# Fitting a minibinder to a 6-phosphogluconate dehydrogenase-like protein

A tryptophan sits on one helix of the target, a 6-phosphogluconate dehydrogenase-like protein, with an arginine beside it and a leucine-rich helix nearby. An 84-residue, three-helix minibinder is modelled against this surface. All structures, and all verdicts on binding, come from computation rather than measurement.

Target: MSSHPLRQAARFLLGVPTDGINHTLGRMLALAQATPLCFVAVTGPDAGEAMSVLWRRGYDRVEAARRATCRAADEQSDVLLIVGCSTVPDARAAAASTMAMLRPGGALVIDAGAIIDQELRKTLCDDLRTLGLDVEPQAHLSAELLATRPSAKRAAA

Starting binder: MMKALKKVIDDLTDEALSEKQKYIDAGTISWKKVRKVMNKFQRKARKELRKLVKKFKLNDSEDDIDEIINMIADRVMKRYWPML

Backbone model:
């Protein structure tokens, strides 16, 4: 019965889904254990929307990820977000083309909410492992997929 | 309340897209310019939405206002991304 009349009217007028990208990003940032001090790179069809949410959440270092070349360590991000991909091939390609922007030990998070089939999510997780990312065995059960770029021997602690 | 909210949403959207178009026409569009447009949008949207809450004596909170801003911003940003 609780109602927020202005918010509900806005949702009706704008025709938005109940969950919205802001809430999805909140879960993705929590998975990555990100804070506003993090350098966040974003890619995918919804990257623009995600960048706008990050700015509003106080993140000052936000960059649109593009097809990656080698990156100097001080230009690599702490977190890489892939948002809005609706198929496994698109999500795999986005990860493959941009993961060089993520520092070793950093978190890559994929919004896989549009990839409803858990077998397809499992395939995506296997693809991420083939790319060299660490993915937990049951990651495919979640709509947001966390992968970690292994800490290289450079981070020897 | 519905008509007033629709006007606020439409006016904010039109202004943000018009500013985007100016940068595109000038050939100076960049993520820095987009952030500038969206910062201005956010400040104006919050002000206008607070006025509606007060005018109609609504119980929407600041979190509700933030959610509305996010919804409008998503629509505005969807039109930016393909250009960059």

Each variant is made from, and compared with, the working design, the best so far. Replacements are always in the binder.

## 1. M71→N

M71, on binder helix 3, lies against target R11, L14 and V16. What does a shorter, polar side chain do here?

Result: Predicted binding is weaker, so methionine stays. N71 keeps only target V16, probably because a small amide cannot cover the greasy patch that methionine reaches.

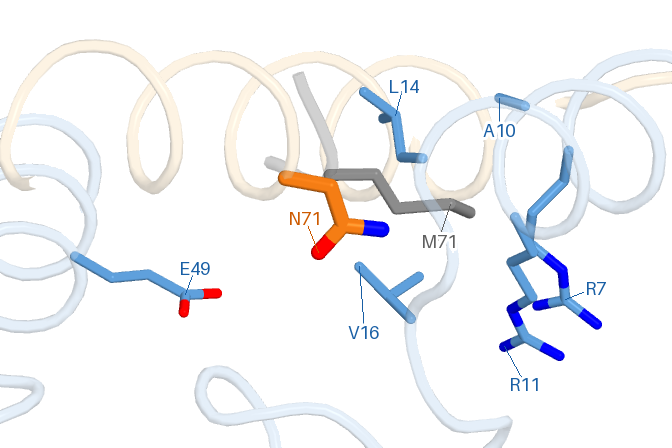
M71→N near target R11, L14 and V16, with the old side chain gray, the new one orange and target residues blue. The close-ups each come from a single predicted structure, whose polar contacts are dashed; the description keeps to bonds found in a majority of the models.

## 2. N70→D

N70, on helix 3, touches target N22 and hydrogen-bonds to target R56. What follows from making its amide an acid?

Result: The predicted gain is large, and this becomes the working design. D70 forms a salt bridge with target R56 and a hydrogen bond with target S52. Firmer engagement of this part of the target helix probably helps, though charge may not be the only way to achieve it.

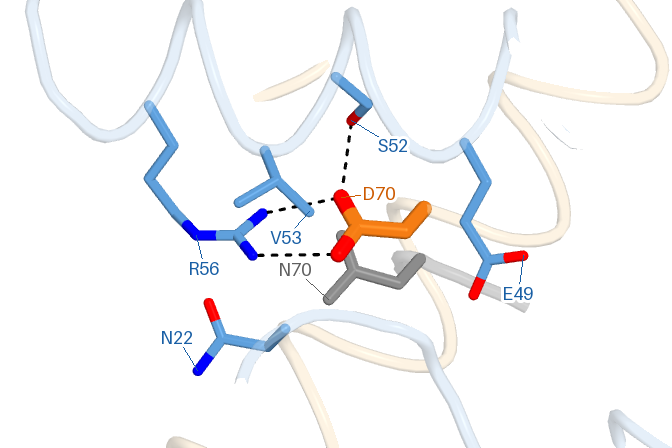
N70→D near target N22, S52 and R56.

## 3. M2→D/A73→S/D74→G

M2, on helix 1, rests on target A9, F12 and L13. On helix 3, A73 grazes target S52, and D74 hydrogen-bonds to the backbone of target G48 and E49. How does the set fare?

Result: Predicted affinity is about the same, and the working design stands. D2 and G74 make only faint contact, as does S73. The original side chains seem dispensable here, although opposing effects could cancel.

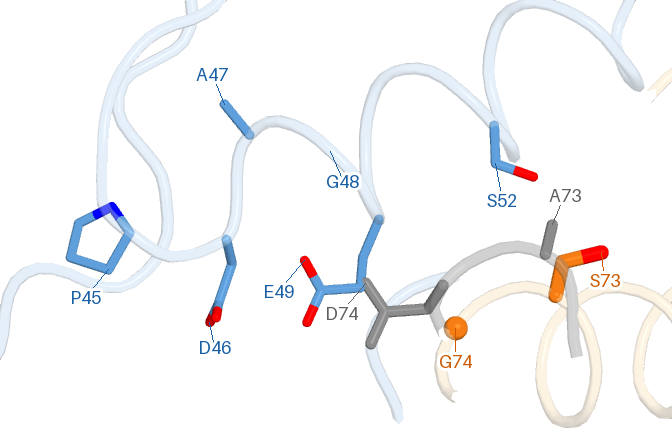
D74→G and A73→S near target G48, E49 and S52.

## 4. N39→I/L52→R/M71→W

On helix 2, N39 brushes target W55 and L52 meets target L6. M71 covers target A10, R11 and V16. What is the effect of these replacements together?

Result: The predicted effect is strongly negative, and the variant is dropped. It cannot be placed reliably on the target, so its contacts are unknown. A charge beside target L6 or a bulky ring at binder position 71 could be responsible, but no replacement is isolated.

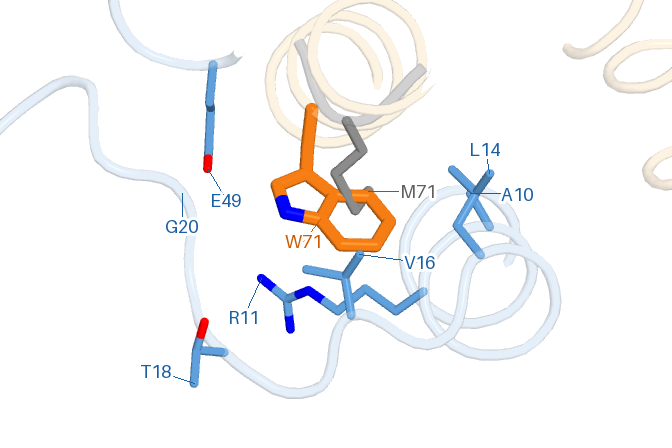
M71→W, laid onto the earlier design's pose, near target A10, R11, L14 and V16.

## 5. P82→Q

P82, at the end of helix 3, has no lasting contact with the target. What does glutamine do there?

Result: Predicted affinity is higher, and Q82 is carried forward. It makes no lasting contact either, but binder D74 gains a hydrogen bond to target S52 and a salt bridge to target R56, while binder V34 leaves target W55. Removing proline may let the helix settle differently, an indirect effect that the contacts cannot confirm.

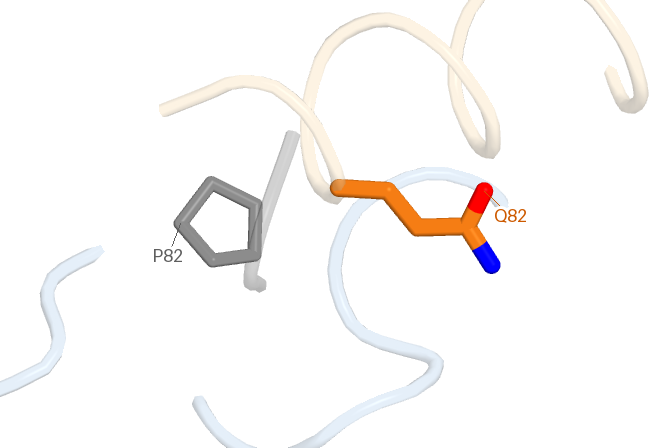
P82→Q, with the old binder laid onto the new pose and no target residue close enough to draw.

## 6. L52→S

Binder L52 sits against target L6. What happens with a small hydroxyl side chain instead?

Result: There is a large predicted loss, so leucine is kept. S52 of the binder has no steady partner, the pose shifts, and binder L58 loses target P5. The leucine probably completes a hydrophobic cluster around target L6 and may also brace the binder's own helices.

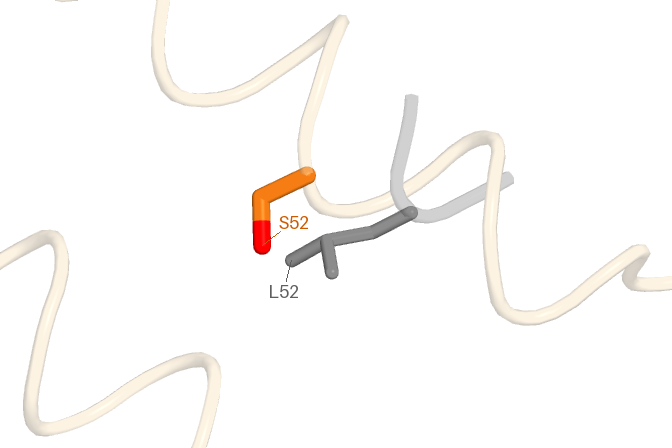
L52→S, with the old binder laid onto the new pose and no target residue close enough to draw.

## 7. L5→Q

L5, on helix 1, nestles among target L6, A9, A10 and L13. How does a polar residue of similar size compare?

Result: The replacement is predicted to be damaging and is discarded. Q5 touches target P5 and L6 instead, and binder M2 loses target F12 and L13. An amide likely suits this nonpolar face poorly, altering how helix 1 lies.

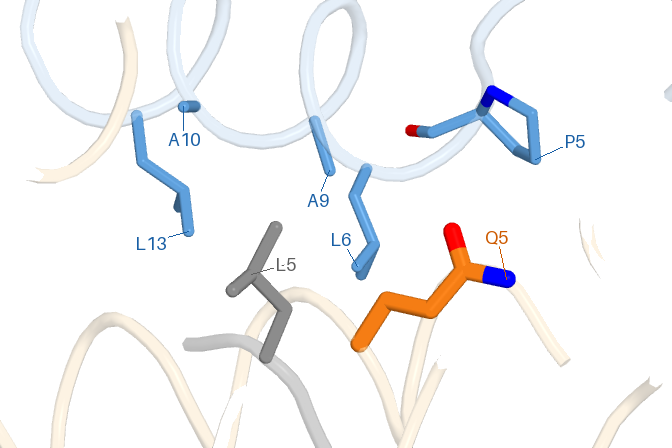
L5→Q near target L6, A9, A10 and L13.

## 8. R35→K/N59→K/M77→F

R35, on helix 2, contacts target W55 and forms a salt bridge with target D60. N59, in a loop, skims the target's N-terminus. M77, on helix 3, lies over target G48, M51, S52 and W55. What do these changes bring?

Result: Predicted binding is stronger, and all three enter the working design. K35 keeps the salt bridge and hydrogen-bonds to the backbone of target D60, while K59 remains peripheral. F77 meets the same residues as methionine, and its flat ring may fit better beside the target's glycine and tryptophan. The credit cannot be divided among them.

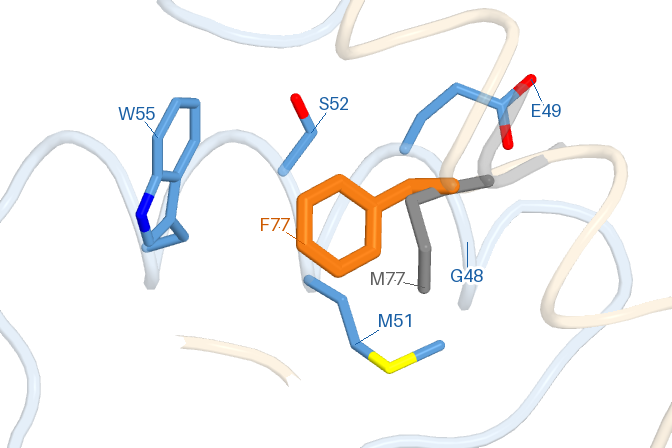
M77→F near target G48, M51, S52 and W55.

## 9. Q42→V/Y80→H/L84→Y

Q42, on helix 2, leans on target W55, and Y80, on helix 3, on target M51. The terminal L84 just reaches target R66. How does this combination perform?

Result: Predicted affinity is far lower, and none of it is retained. No dependable bound arrangement emerges. Shorter side chains may leave target W55 and M51 less covered, but the cause is unresolved.

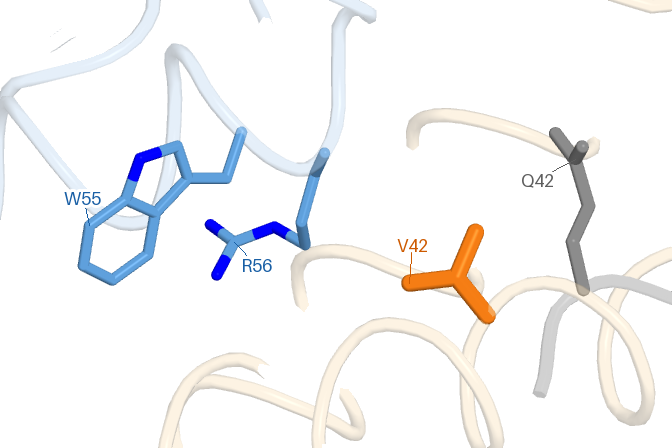
Q42→V near target W55 and R56.

## 10. M2→R/D70→M/L84→I

M2 touches target A9, F12 and L13, D70 pairs with target R56, and L84 grazes target R66. What comes of adding one charge and removing another?

Result: The set is predicted to be tolerated, with no clear gain, so it is not adopted. R2 keeps only target F12, and I84 stays marginal. M70 lies against target W55 and R56, suggesting that nonpolar contact can stand in for the salt bridge, though the other replacements could mask a cost.

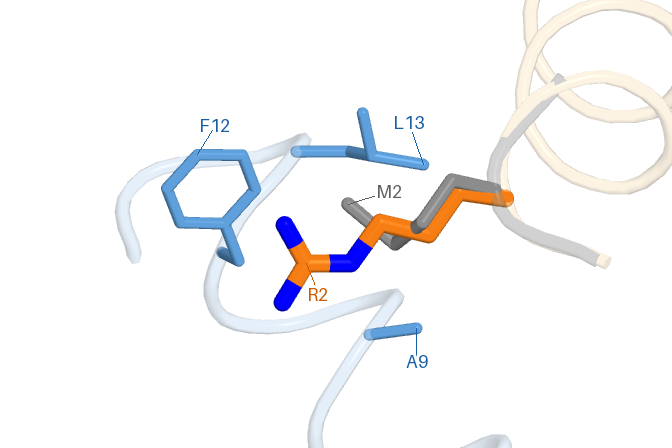
M2→R near target A9, F12 and L13.

## 11. K6→T/L52→A/I68→A

K6, on helix 1, touches target L13, and L52 touches target L6. I68, on helix 3, fits against target L6, R7 and A10. What if all three are smaller?

Result: Predicted binding is much weaker, and the working design is unchanged. The model finds no trustworthy placement. Hollowing out the cluster around target L6 is a plausible cause, consistent with L52→S, but the separate roles of binder K6 and I68 remain untested.

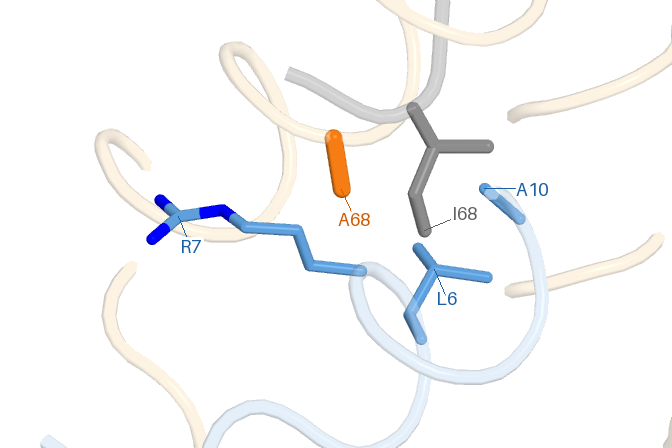
I68→A near target L6, R7 and A10.

## 12. M38→F

M38, on helix 2, presses against target W55. How does an aromatic partner compare?

Result: The predicted effect is negative, so methionine remains. F38 still meets target W55, but binder W81 loses target M51. The rigid ring may disturb neighbours that a flexible chain accommodates.

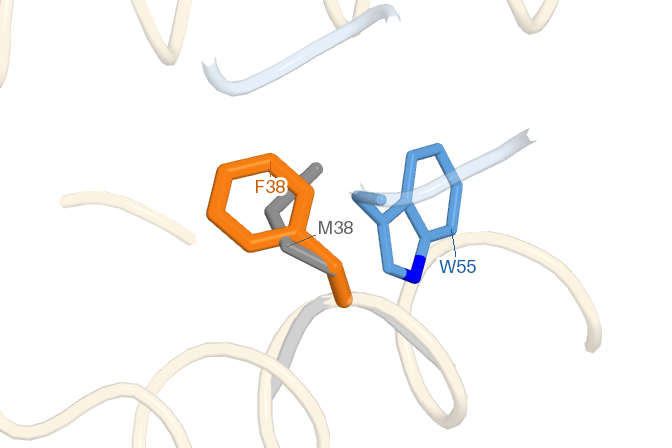
M38→F beside target W55.

## 13. I9→V

I9, on helix 1, contacts target L13 and L14. What is the effect of one carbon fewer?

Result: Predicted affinity holds about level, and isoleucine stays. V9 keeps target L13 but loses L14, so the extra reach appears to matter little.

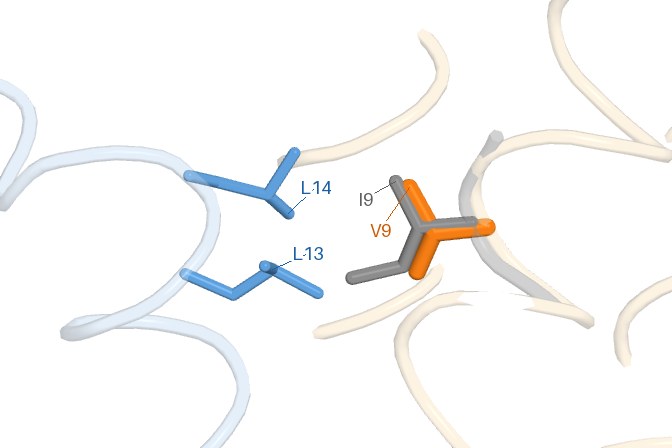
I9→V near target L13 and L14.

## 14. I72→M

I72, on helix 3, only brushes target L14. What does an unbranched chain change?

Result: The predicted effect is neutral, and the variant is set aside. M72 is just as marginal, probably because this position lies at the edge of the interface.

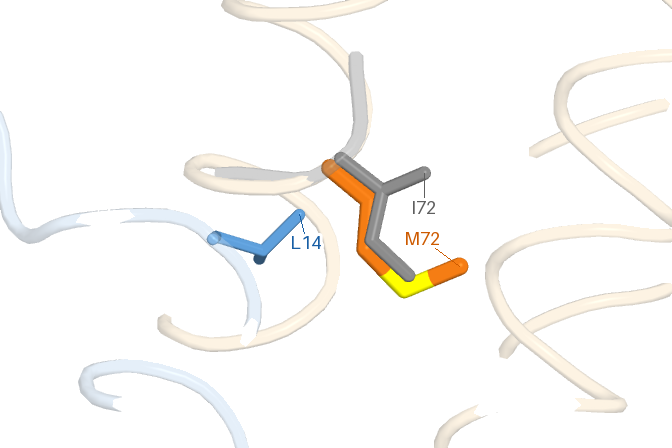
I72→M near target L14.

## 15. D74→E

D74 hydrogen-bonds to target S52 and forms a salt bridge with target R56. What happens when the acid is longer?

Result: Predicted binding is essentially unchanged, and aspartate is retained. E74 gives up both interactions and lies against the like-charged target E49. The contacts do not explain why this costs so little, but the earlier glycine variant also suggests a permissive position.

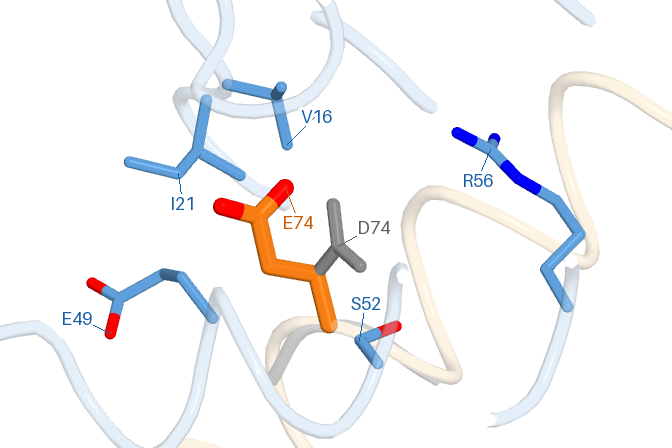
D74→E near target E49, S52 and R56.

## The resulting design

The best design is variant 8, carrying R35→K/N59→K/N70→D/M77→F/P82→Q. Its modelled interface is confident, and its predicted binding is much stronger than the starting binder's.

Final binder: MMKALKKVIDDLTDEALSEKQKYIDAGTISWKKVKKVMNKFQRKARKELRKLVKKFKLKDSEDDIDEIIDMIADRVFKRYWQML

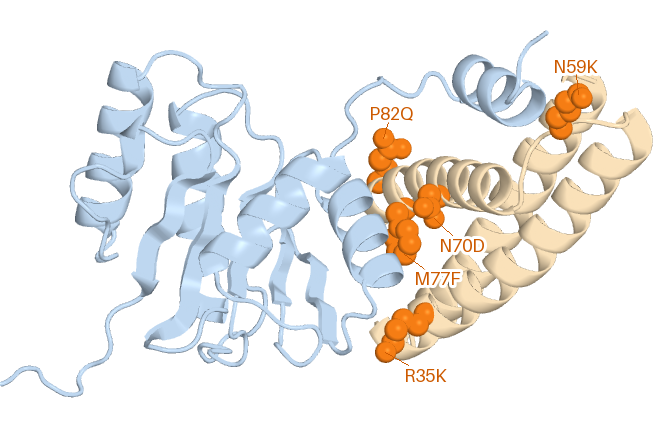
The final complex, with the target pale blue, the binder pale orange and side chains that differ from the start as orange spheres.

## What this target wants

The predictions favor hydrophobic cover for the target helix running from L6 to L14 and for nearby V16. Leucines at binder positions 5 and 52 and methionine at 71 provide it, with I68 alongside. Polar replacements at 5, 52 and 71 each lower predicted affinity, most sharply at 52.

Around target M51 and W55, the predictions favor flexible methionine over phenylalanine at binder position 38. Binder W31, Q42, F77, Y80 and W81 also line this patch, though none is tested alone. At position 70, aspartate facing target R56 gives the clearest predicted gain, and methionine may also serve. Glutamine is favored over proline at 82.

Binder positions 2, 9, 72 and 74 appear forgiving of the replacements tried. The main things to avoid are shrinking or adding polarity to the cluster around target L6, and assuming that a larger ring or another salt bridge must improve predicted binding.